The target was fructose-6-phosphate aldolase from Bacteroidia, possibly a single domain of it: MYLLKVKGTSNLPDFVQLRDENMKLLAYFTPGNAEKSLVTYGFKRSKRKKLMKEIPSLDYGILTKIQTR

The starting binder was a nanobody (VHH) of 125 residues: QVQLVESGGGVVQPGRSLRLSCAASGSIFSIDDMGWYRQAPGKQRELVASIILVGGITNYADSVKGRFTISRDNSKNTMYLQMNSLKPEDTAVYYCYATVLLSLRPPPGIPEDYWGQGTQVTVSS

Here is the predicted structure of the unmutated complex.
């Protein structure tokens, strides 16, 4: 799976896209509100905690490959 | 609501080229992704190529890398698939798709996918 951080514009906040191995959009969320989506797509607790800490420092417009485990 | 219309399919000999087009209309301002899937008889629909509009990121299936090129004409809301060096295994119905974000509402949200009717590509000697 992949994360893609998107810079907010025109009355929209920054958000993060969750994408599958085919780059298909699965979900999107604010950087501080990722947990529900990560649970839904099978991320384990330790991985969710790690990702929640890393998301604020992601570069905009760059795909970051991630694993559920 | 988005409507997608494919064109450019046909029957060609191996080694030849085709260019597929996908014209988008309707609520096109919400489109985040566009791309192509294909389905051969008896097989599952598989990704061919996609464009993520944020960052202009392209993605290709391994089987088409170096032969196919996806592009978009923003002025016409039309996506293209240039297919070079076509092989018999490229024979399939090609479907254009678009993924829509409800960008006027803050996340989290559910993306919606829209599909074209499909265009047949047949590569036969």
């Amino acid at each position: 799976m992949y994360l893609l951080k998107v810079k907010g514009t025109s009355n929209l906040p920054d958000f993060v896209q969750l994408r599958d191995e085919n780059m298909k959009l699965l979900a999107y969320f604010t950087p501080g509100n990722a947990e529900k989506s990560l649970v839904t797509y099978g991320f384990k607790r330790s991985k969710r905690k790690k990702l929640m800490k890393e998301i604020p420092s992601l570069d905009y417009g760059i795909l970051t490959k991630i694993q559920t485990r | 609501q988005v409507q997608l219309v494919e064109s450019g399919g046909g029957v060609v000999q191996p080694g030849r080229s085709l260019r597929l087009s996908c014209a988008a209309s309707g609520s096109i301002f919400s489109i985040d992704d566009m791309g192509w899937y294909r389905q051969a008889p008896g097989k599952q629909r598989e990704l061919v190529a996609s464009i993520i509009l944020v960052g202009g990121i392209t993605n290709y299936a391994d089987s088409v890398k170096g032969r196919f090129t996806i592009s978009r004409d923003n002025s016409k809301n039309t996506m293209y698939l240039q297919m070079n060096s076509l092989k018999p295994e490229d024979t399939a119905v090609y479907y254009c798709y678009a993924t829509v974000l409800l960008s006027l509402r803050p996340p989290p949200g559910i993306p919606e996918d829209y599909w074209g009717q499909g265009t047949q590509v047949t590569v036969s000697s």

The site lay across several strands of the target and their adjoining loops. The nanobody's first binding loop, CDR1, faced target Gln17 and Arg19. CDR2 reached a hydrophobic patch formed by target Leu4, Val6 and Leu63, and CDR3 lay along target Phe15 and the stretch from Lys24 to Thr30. Numbering is sequential along each chain and follows no antibody scheme.

All structures and binding outcomes here were computed by a model, and none was measured in the laboratory. Each mutant was compared with the parent sequence, meaning the best design up to that point.

## Ile52Thr in CDR2

The Ile52Thr mutant was a poorer predicted binder than the starting sequence. Isoleucine had rested against target Arg19, whose long side chain offers a hydrocarbon surface below its charged tip. With the smaller, more polar threonine, the model could not place the nanobody with confidence. Lost hydrophobic support is a plausible cause, although there were no reliable new contacts to inspect.

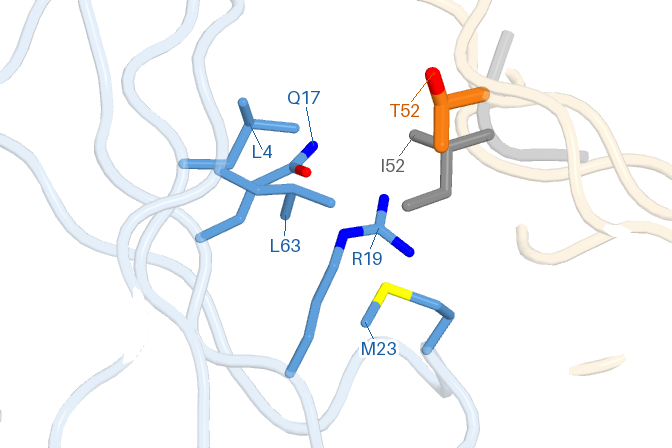
Ile52Thr is shown with the old side chain in gray, the new one in orange, and target Leu4, Gln17, Arg19, Met23 and Leu63 in blue. These views use one predicted model apiece and draw its polar contacts as dashes; the discussion ignores those that don't recur across predictions.

## Asp32Ser in CDR1

Asp32Ser was predicted to diminish binding. The aspartate had formed a hydrogen bond with target Gln17 and a salt bridge with target Arg19, and the mutant yielded no trustworthy arrangement of the complex. Serine is shorter and uncharged, so it cannot replace a salt bridge. Binder Asp33, which had paired with the same arginine, apparently could not compensate.

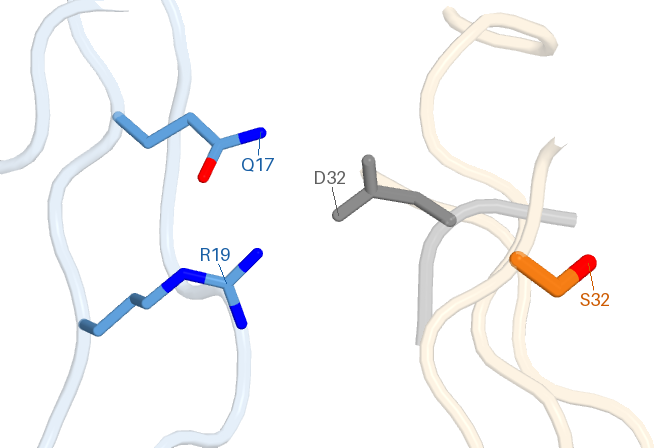
Asp32Ser is shown beside target Gln17 and Arg19.

## Leu104Glu in CDR3

Leu104Glu left predicted binding about where it was. The leucine had only grazed target Leu12, and the glutamate made no lasting contact. Even a swap from hydrophobic to charged can pass unnoticed when a side chain is so little engaged. As with every tie, the parent sequence stayed in place.

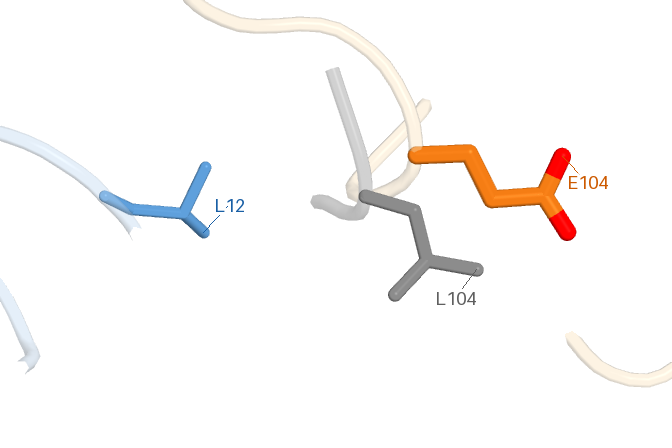
Leu104Glu is shown near target Leu12.

## Pro106Ala in CDR3

The Pro106Ala mutant performed much like the parent sequence in silico. Neither residue held a consistent contact with the target. Proline can matter indirectly by restricting a loop's backbone, but this result suggested that its rigidity was dispensable here.

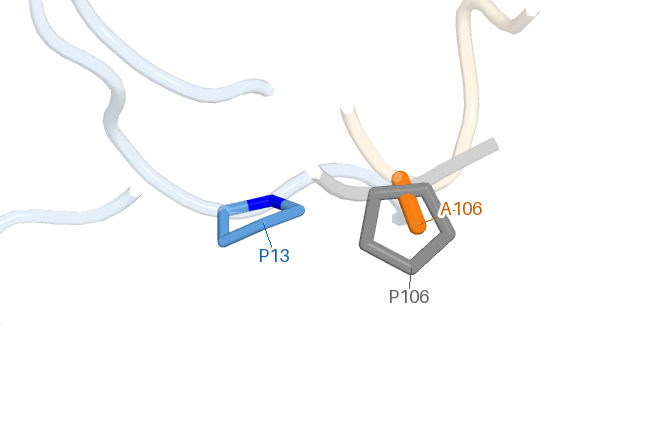
Pro106Ala is shown with target Pro13.

## Ser50Ala in CDR2

With Ser50Ala, the nanobody was about as likely to bind, by the model. Serine had brushed target Asn22 and Met23, whereas alanine made no steady contact, and binder Ile57 lost its packing against target Leu4. Neither the hydroxyl nor that packing seemed to contribute much.

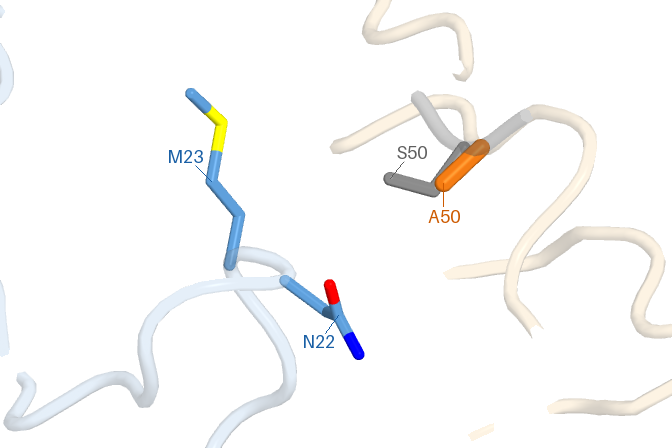
Ser50Ala is shown next to target Asn22 and Met23.

## Pro108Phe in CDR3

Pro108Phe made no clear difference to predicted binding. Phenylalanine kept the proline's contact with target Phe29 and also reached target Lys36. Elsewhere, binder Thr99 gained a hydrogen bond to target Lys24, while binder Leu104 and Pro107 settled against target Tyr28 and Asn33, respectively. The added contacts did not translate into an advantage, and the edit was dropped.

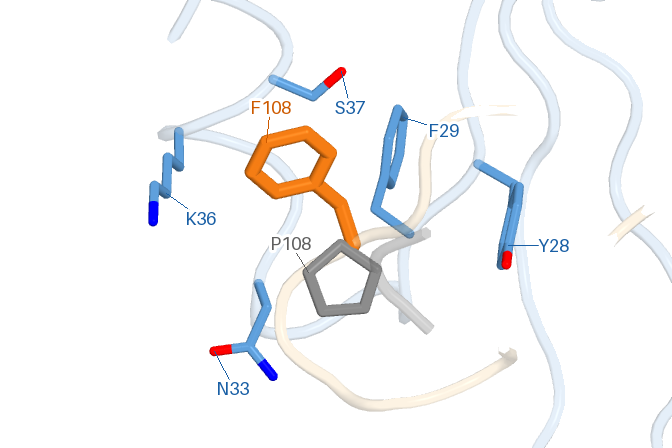
Pro108Phe is shown among target Tyr28, Phe29, Asn33, Lys36 and Ser37.

## Arg105Thr in CDR3

Arg105Thr was roughly neutral in silico. The arginine had only skimmed target Leu12, and threonine found no stable partner. Binder Leu101 also came away from target Leu25, at no evident cost. In this parent sequence, the long, positive side chain appeared to do little.

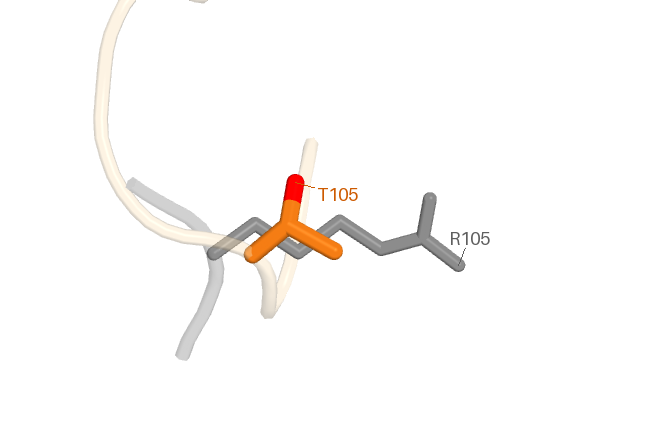
Arg105Thr is shown with no target residue close enough to be drawn.

## Pro111His in CDR3

Pro111His was predicted to boost binding, and this mutant became the parent sequence. Proline had lain against target Leu25 and Leu26, while histidine lay against Leu25 and Tyr28. The surrounding loop shifted too. The backbone of binder Leu102 gained a hydrogen bond to target Tyr28, and binder Leu104 met target Pro13 and Tyr28. In exchange, binder Leu101 left target Leu25, and binder Pro108 loosened from target Phe29.

Histidine brings a flat, polar ring and frees the backbone from proline's constraint. Either property may have helped CDR3 settle around the target tyrosine.

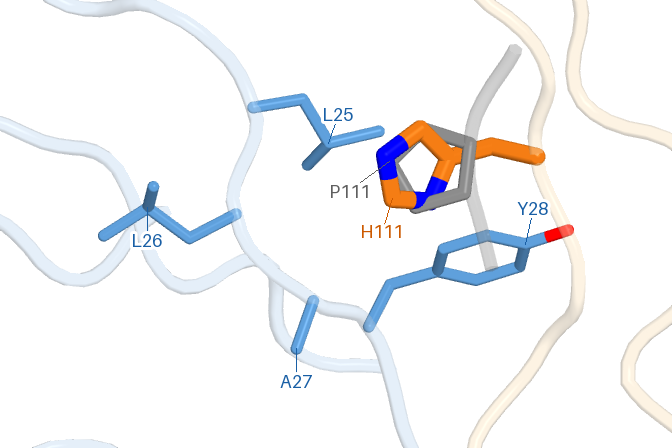
Pro111His is shown against target Leu25, Leu26, Ala27 and Tyr28.

## Pro108Gly in CDR3

Pro108Gly gave a predicted binder on a par with the new parent sequence and was not kept. Proline now made only glancing contact with target Tyr28, Phe29, Lys36 and Ser37, and glycine did likewise with all but Lys36. Binder His111 picked up target Leu26. Since both a large ring and no side chain had been tolerated, position 108 looked permissive.

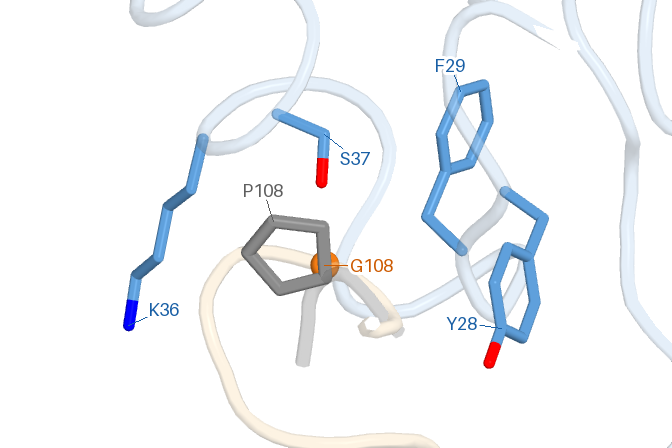
Pro108Gly is shown with target Tyr28, Phe29, Lys36 and Ser37.

## Val54Tyr in CDR2

The Val54Tyr mutant outperformed the parent sequence in silico, and the edit was carried forward with Pro111His. Valine had touched target Leu4 and Val6. Tyrosine kept Val6, extended to target Gly61 and formed a hydrogen bond with the backbone of target Lys7. Binder Ile52 took up contact with target Leu4, and binder His111 with target Leu26.

Tyrosine probably suited this spot because its ring could cover nonpolar surface while holding a hydroxyl out to the target's main chain.

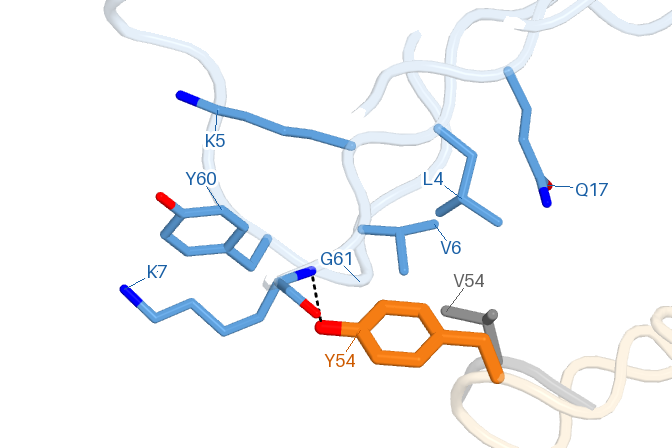
Val54Tyr is shown among target residues including Leu4, Val6, Lys7 and Gly61.

## Pro106Phe in CDR3

Predicted binding was essentially unchanged by Pro106Phe, so proline stayed. Like the proline, the phenylalanine had no persistent target contact. Binder Pro107 gained contact with target Lys36, and binder His111 lost target Leu26. Extra hydrophobic bulk presumably offered nothing without a surface to bury it against.

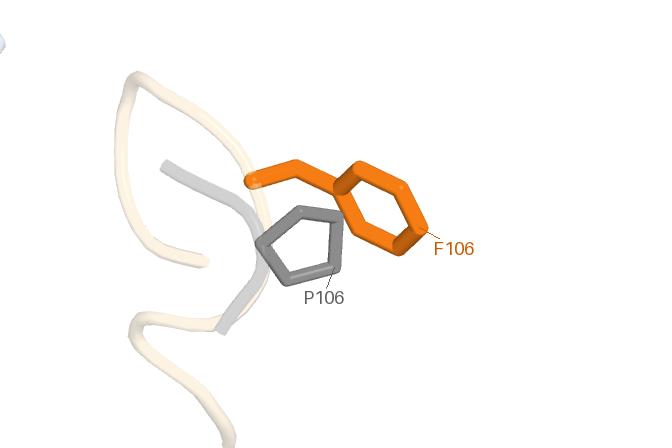
Pro106Phe is shown without target residues, as none lay near enough to draw.

## Ser103Asn in CDR3

Ser103Asn made the nanobody more likely to bind, by the model, and the parent sequence became Val54Tyr/Ser103Asn/Pro111His. Serine and asparagine both hydrogen-bonded to target Tyr28 through the backbone, so the local contact did not explain the gain.

The differences lay farther along the loop. Binder Arg105 gained a hydrogen bond to the backbone of target Asn11 and leaned on target Leu12, while binder Pro106 met target Tyr28. Binder Gly109 gave up its main-chain hydrogen bond with that tyrosine. Asparagine may have favored a loop shape that brought previously idle residues into use.

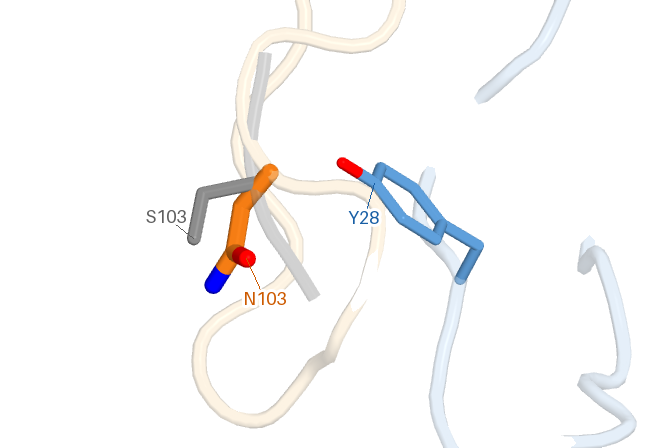
Ser103Asn is shown beside target Tyr28.

## Tyr54Phe in CDR2

Tyr54Phe produced a far poorer predicted binder. Phenylalanine, which lacks only tyrosine's hydroxyl, stayed on target Val6 but lost the hydrogen bond to the target Lys7 backbone and traded target Gly61 for Phe15. Binder Ile52 lost target Leu4, although binder Gly109 regained its bond with target Tyr28. So large a penalty for so small an edit suggested that the hydroxyl anchored the ring in a useful position.

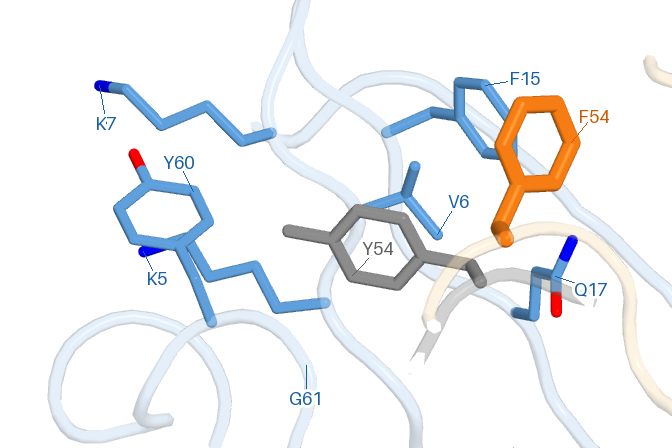
Tyr54Phe is shown among target residues including Val6, Lys7, Phe15 and Gly61.

## Gly109Arg in CDR3

The Gly109Arg mutant underperformed by a wide margin in silico. Both residues made only marginal contact with target Tyr28, and the losses appeared elsewhere. Binder Arg105 let go of target Asn11 and Leu12, and binder Tyr97 no longer rested on target Lys24. Glycine permits backbone angles that other residues resist, so a bulky, charged replacement may have distorted the loop.

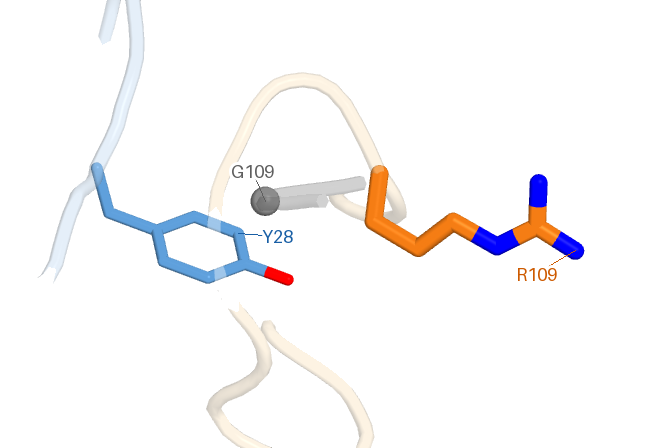
Gly109Arg is shown near target Tyr28.

## Ile52Glu in CDR2

By the model, Ile52Glu left the nanobody much less likely to bind. Isoleucine had been in contact with target Leu4 and Arg19, and with glutamate no dependable binding pose emerged. An acid near an arginine might look attractive, but binder Asp32 and Asp33 already supplied negative charge there. Together with the threonine mutant, this pointed to a need for nonpolar bulk at position 52.

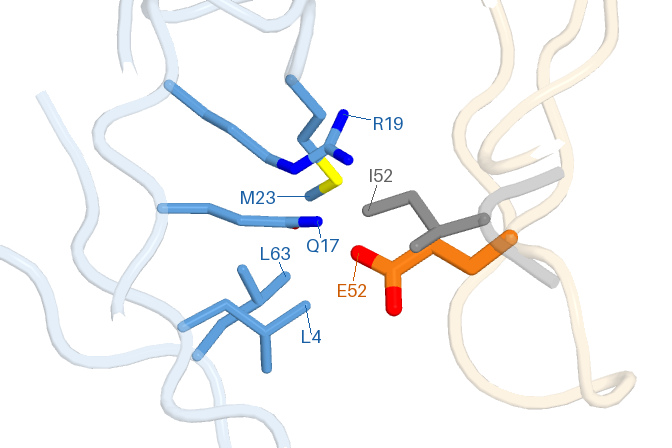
Ile52Glu is shown laid onto the parent sequence's pose, with target Leu4, Gln17, Arg19, Met23 and Leu63.

## Tyr54Glu in CDR2

Tyr54Glu was predicted to diminish binding sharply. Glutamate still reached target Val6 and Gly61 but made no hydrogen bond to the target Lys7 backbone, and binder Tyr97 lost contact with target Lys24. Placing a charge on nonpolar surface probably added to the cost. Valine, phenylalanine and glutamate all lacked the backbone bond and all trailed tyrosine, which supported its importance.

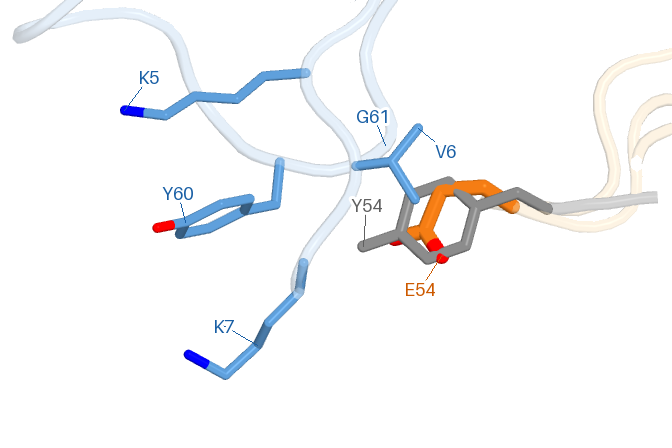
Tyr54Glu is shown with target Lys5, Val6, Lys7, Tyr60 and Gly61.

## Thr99Ile in CDR3

Thr99Ile yielded a much poorer predicted binder than the parent sequence. Isoleucine preserved threonine's packing against target Leu25 but could not supply its hydrogen bond to target Lys24. Binder Tyr97, Arg105 and Pro106 also lost their respective interactions with target Lys24, Asn11 and Tyr28. A new contact between binder Leu104 and target Phe15 did not compensate, nor did the restored bond between binder Gly109 and target Tyr28. The threonine hydroxyl may have helped to position the whole loop.

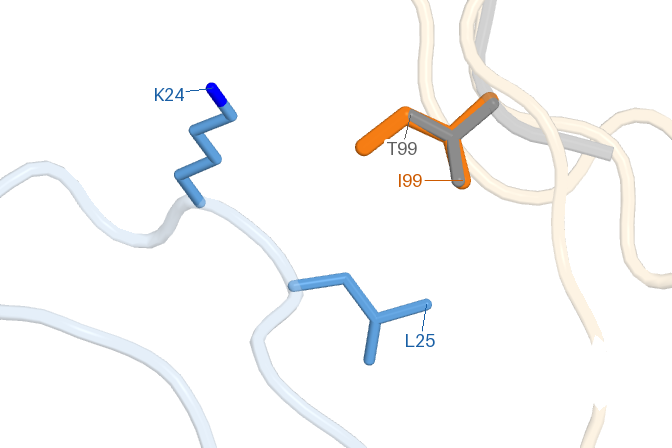
Thr99Ile is shown beside target Lys24 and Leu25.

## The resulting design

The best design was Val54Tyr/Ser103Asn/Pro111His, a far better predicted binder than the start, with a confidently modelled interface.

Its sequence was: QVQLVESGGGVVQPGRSLRLSCAASGSIFSIDDMGWYRQAPGKQRELVASIILYGGITNYADSVKGRFTISRDNSKNTMYLQMNSLKPEDTAVYYCYATVLLNLRPPPGIHEDYWGQGTQVTVSS

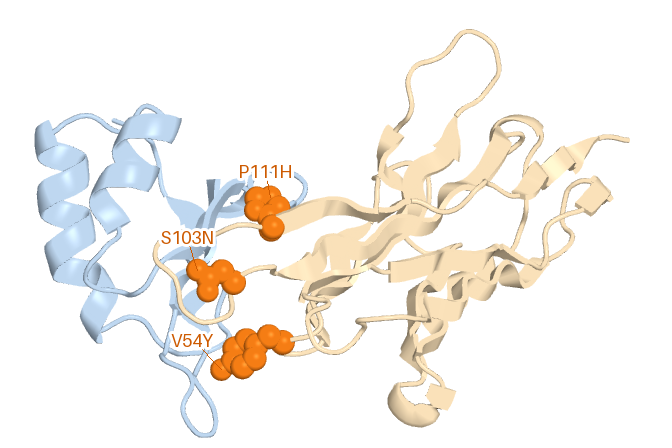
The whole complex is shown with the target in pale blue, the binder in pale orange and the side chains of Val54Tyr/Ser103Asn/Pro111His as orange spheres.

## What the target wanted from a binder

Around target Arg19, the predictions favored acidic side chains backed by hydrophobic packing: binder Asp32 and Asp33 supplied the charge and Ile52 the nonpolar surface, although Asp33 was never edited. At binder position 54 they favored tyrosine, with its ring on target Val6 and Gly61 and a hydrogen bond to the Lys7 backbone.

In CDR3, they favored the small, hydroxyl-bearing Thr99 beside target Lys24. They also favored His111, which in the final model lay against target Leu25 and Leu26 and hydrogen-bonded to the Leu25 backbone. Binder Asn103 and Gly109 seemed to matter through the shape of the loop around target Tyr28. Edits at binder positions 50, 104, 105, 106 and 108 made little difference, but 104 to 106 were engaged in the final complex and might no longer be so tolerant.

The changes to avoid, by these predictions, were removing the charge at binder position 32, placing a polar or acidic residue at 52, giving up the hydroxyl at 54 or 99, and putting a large, charged side chain at 109.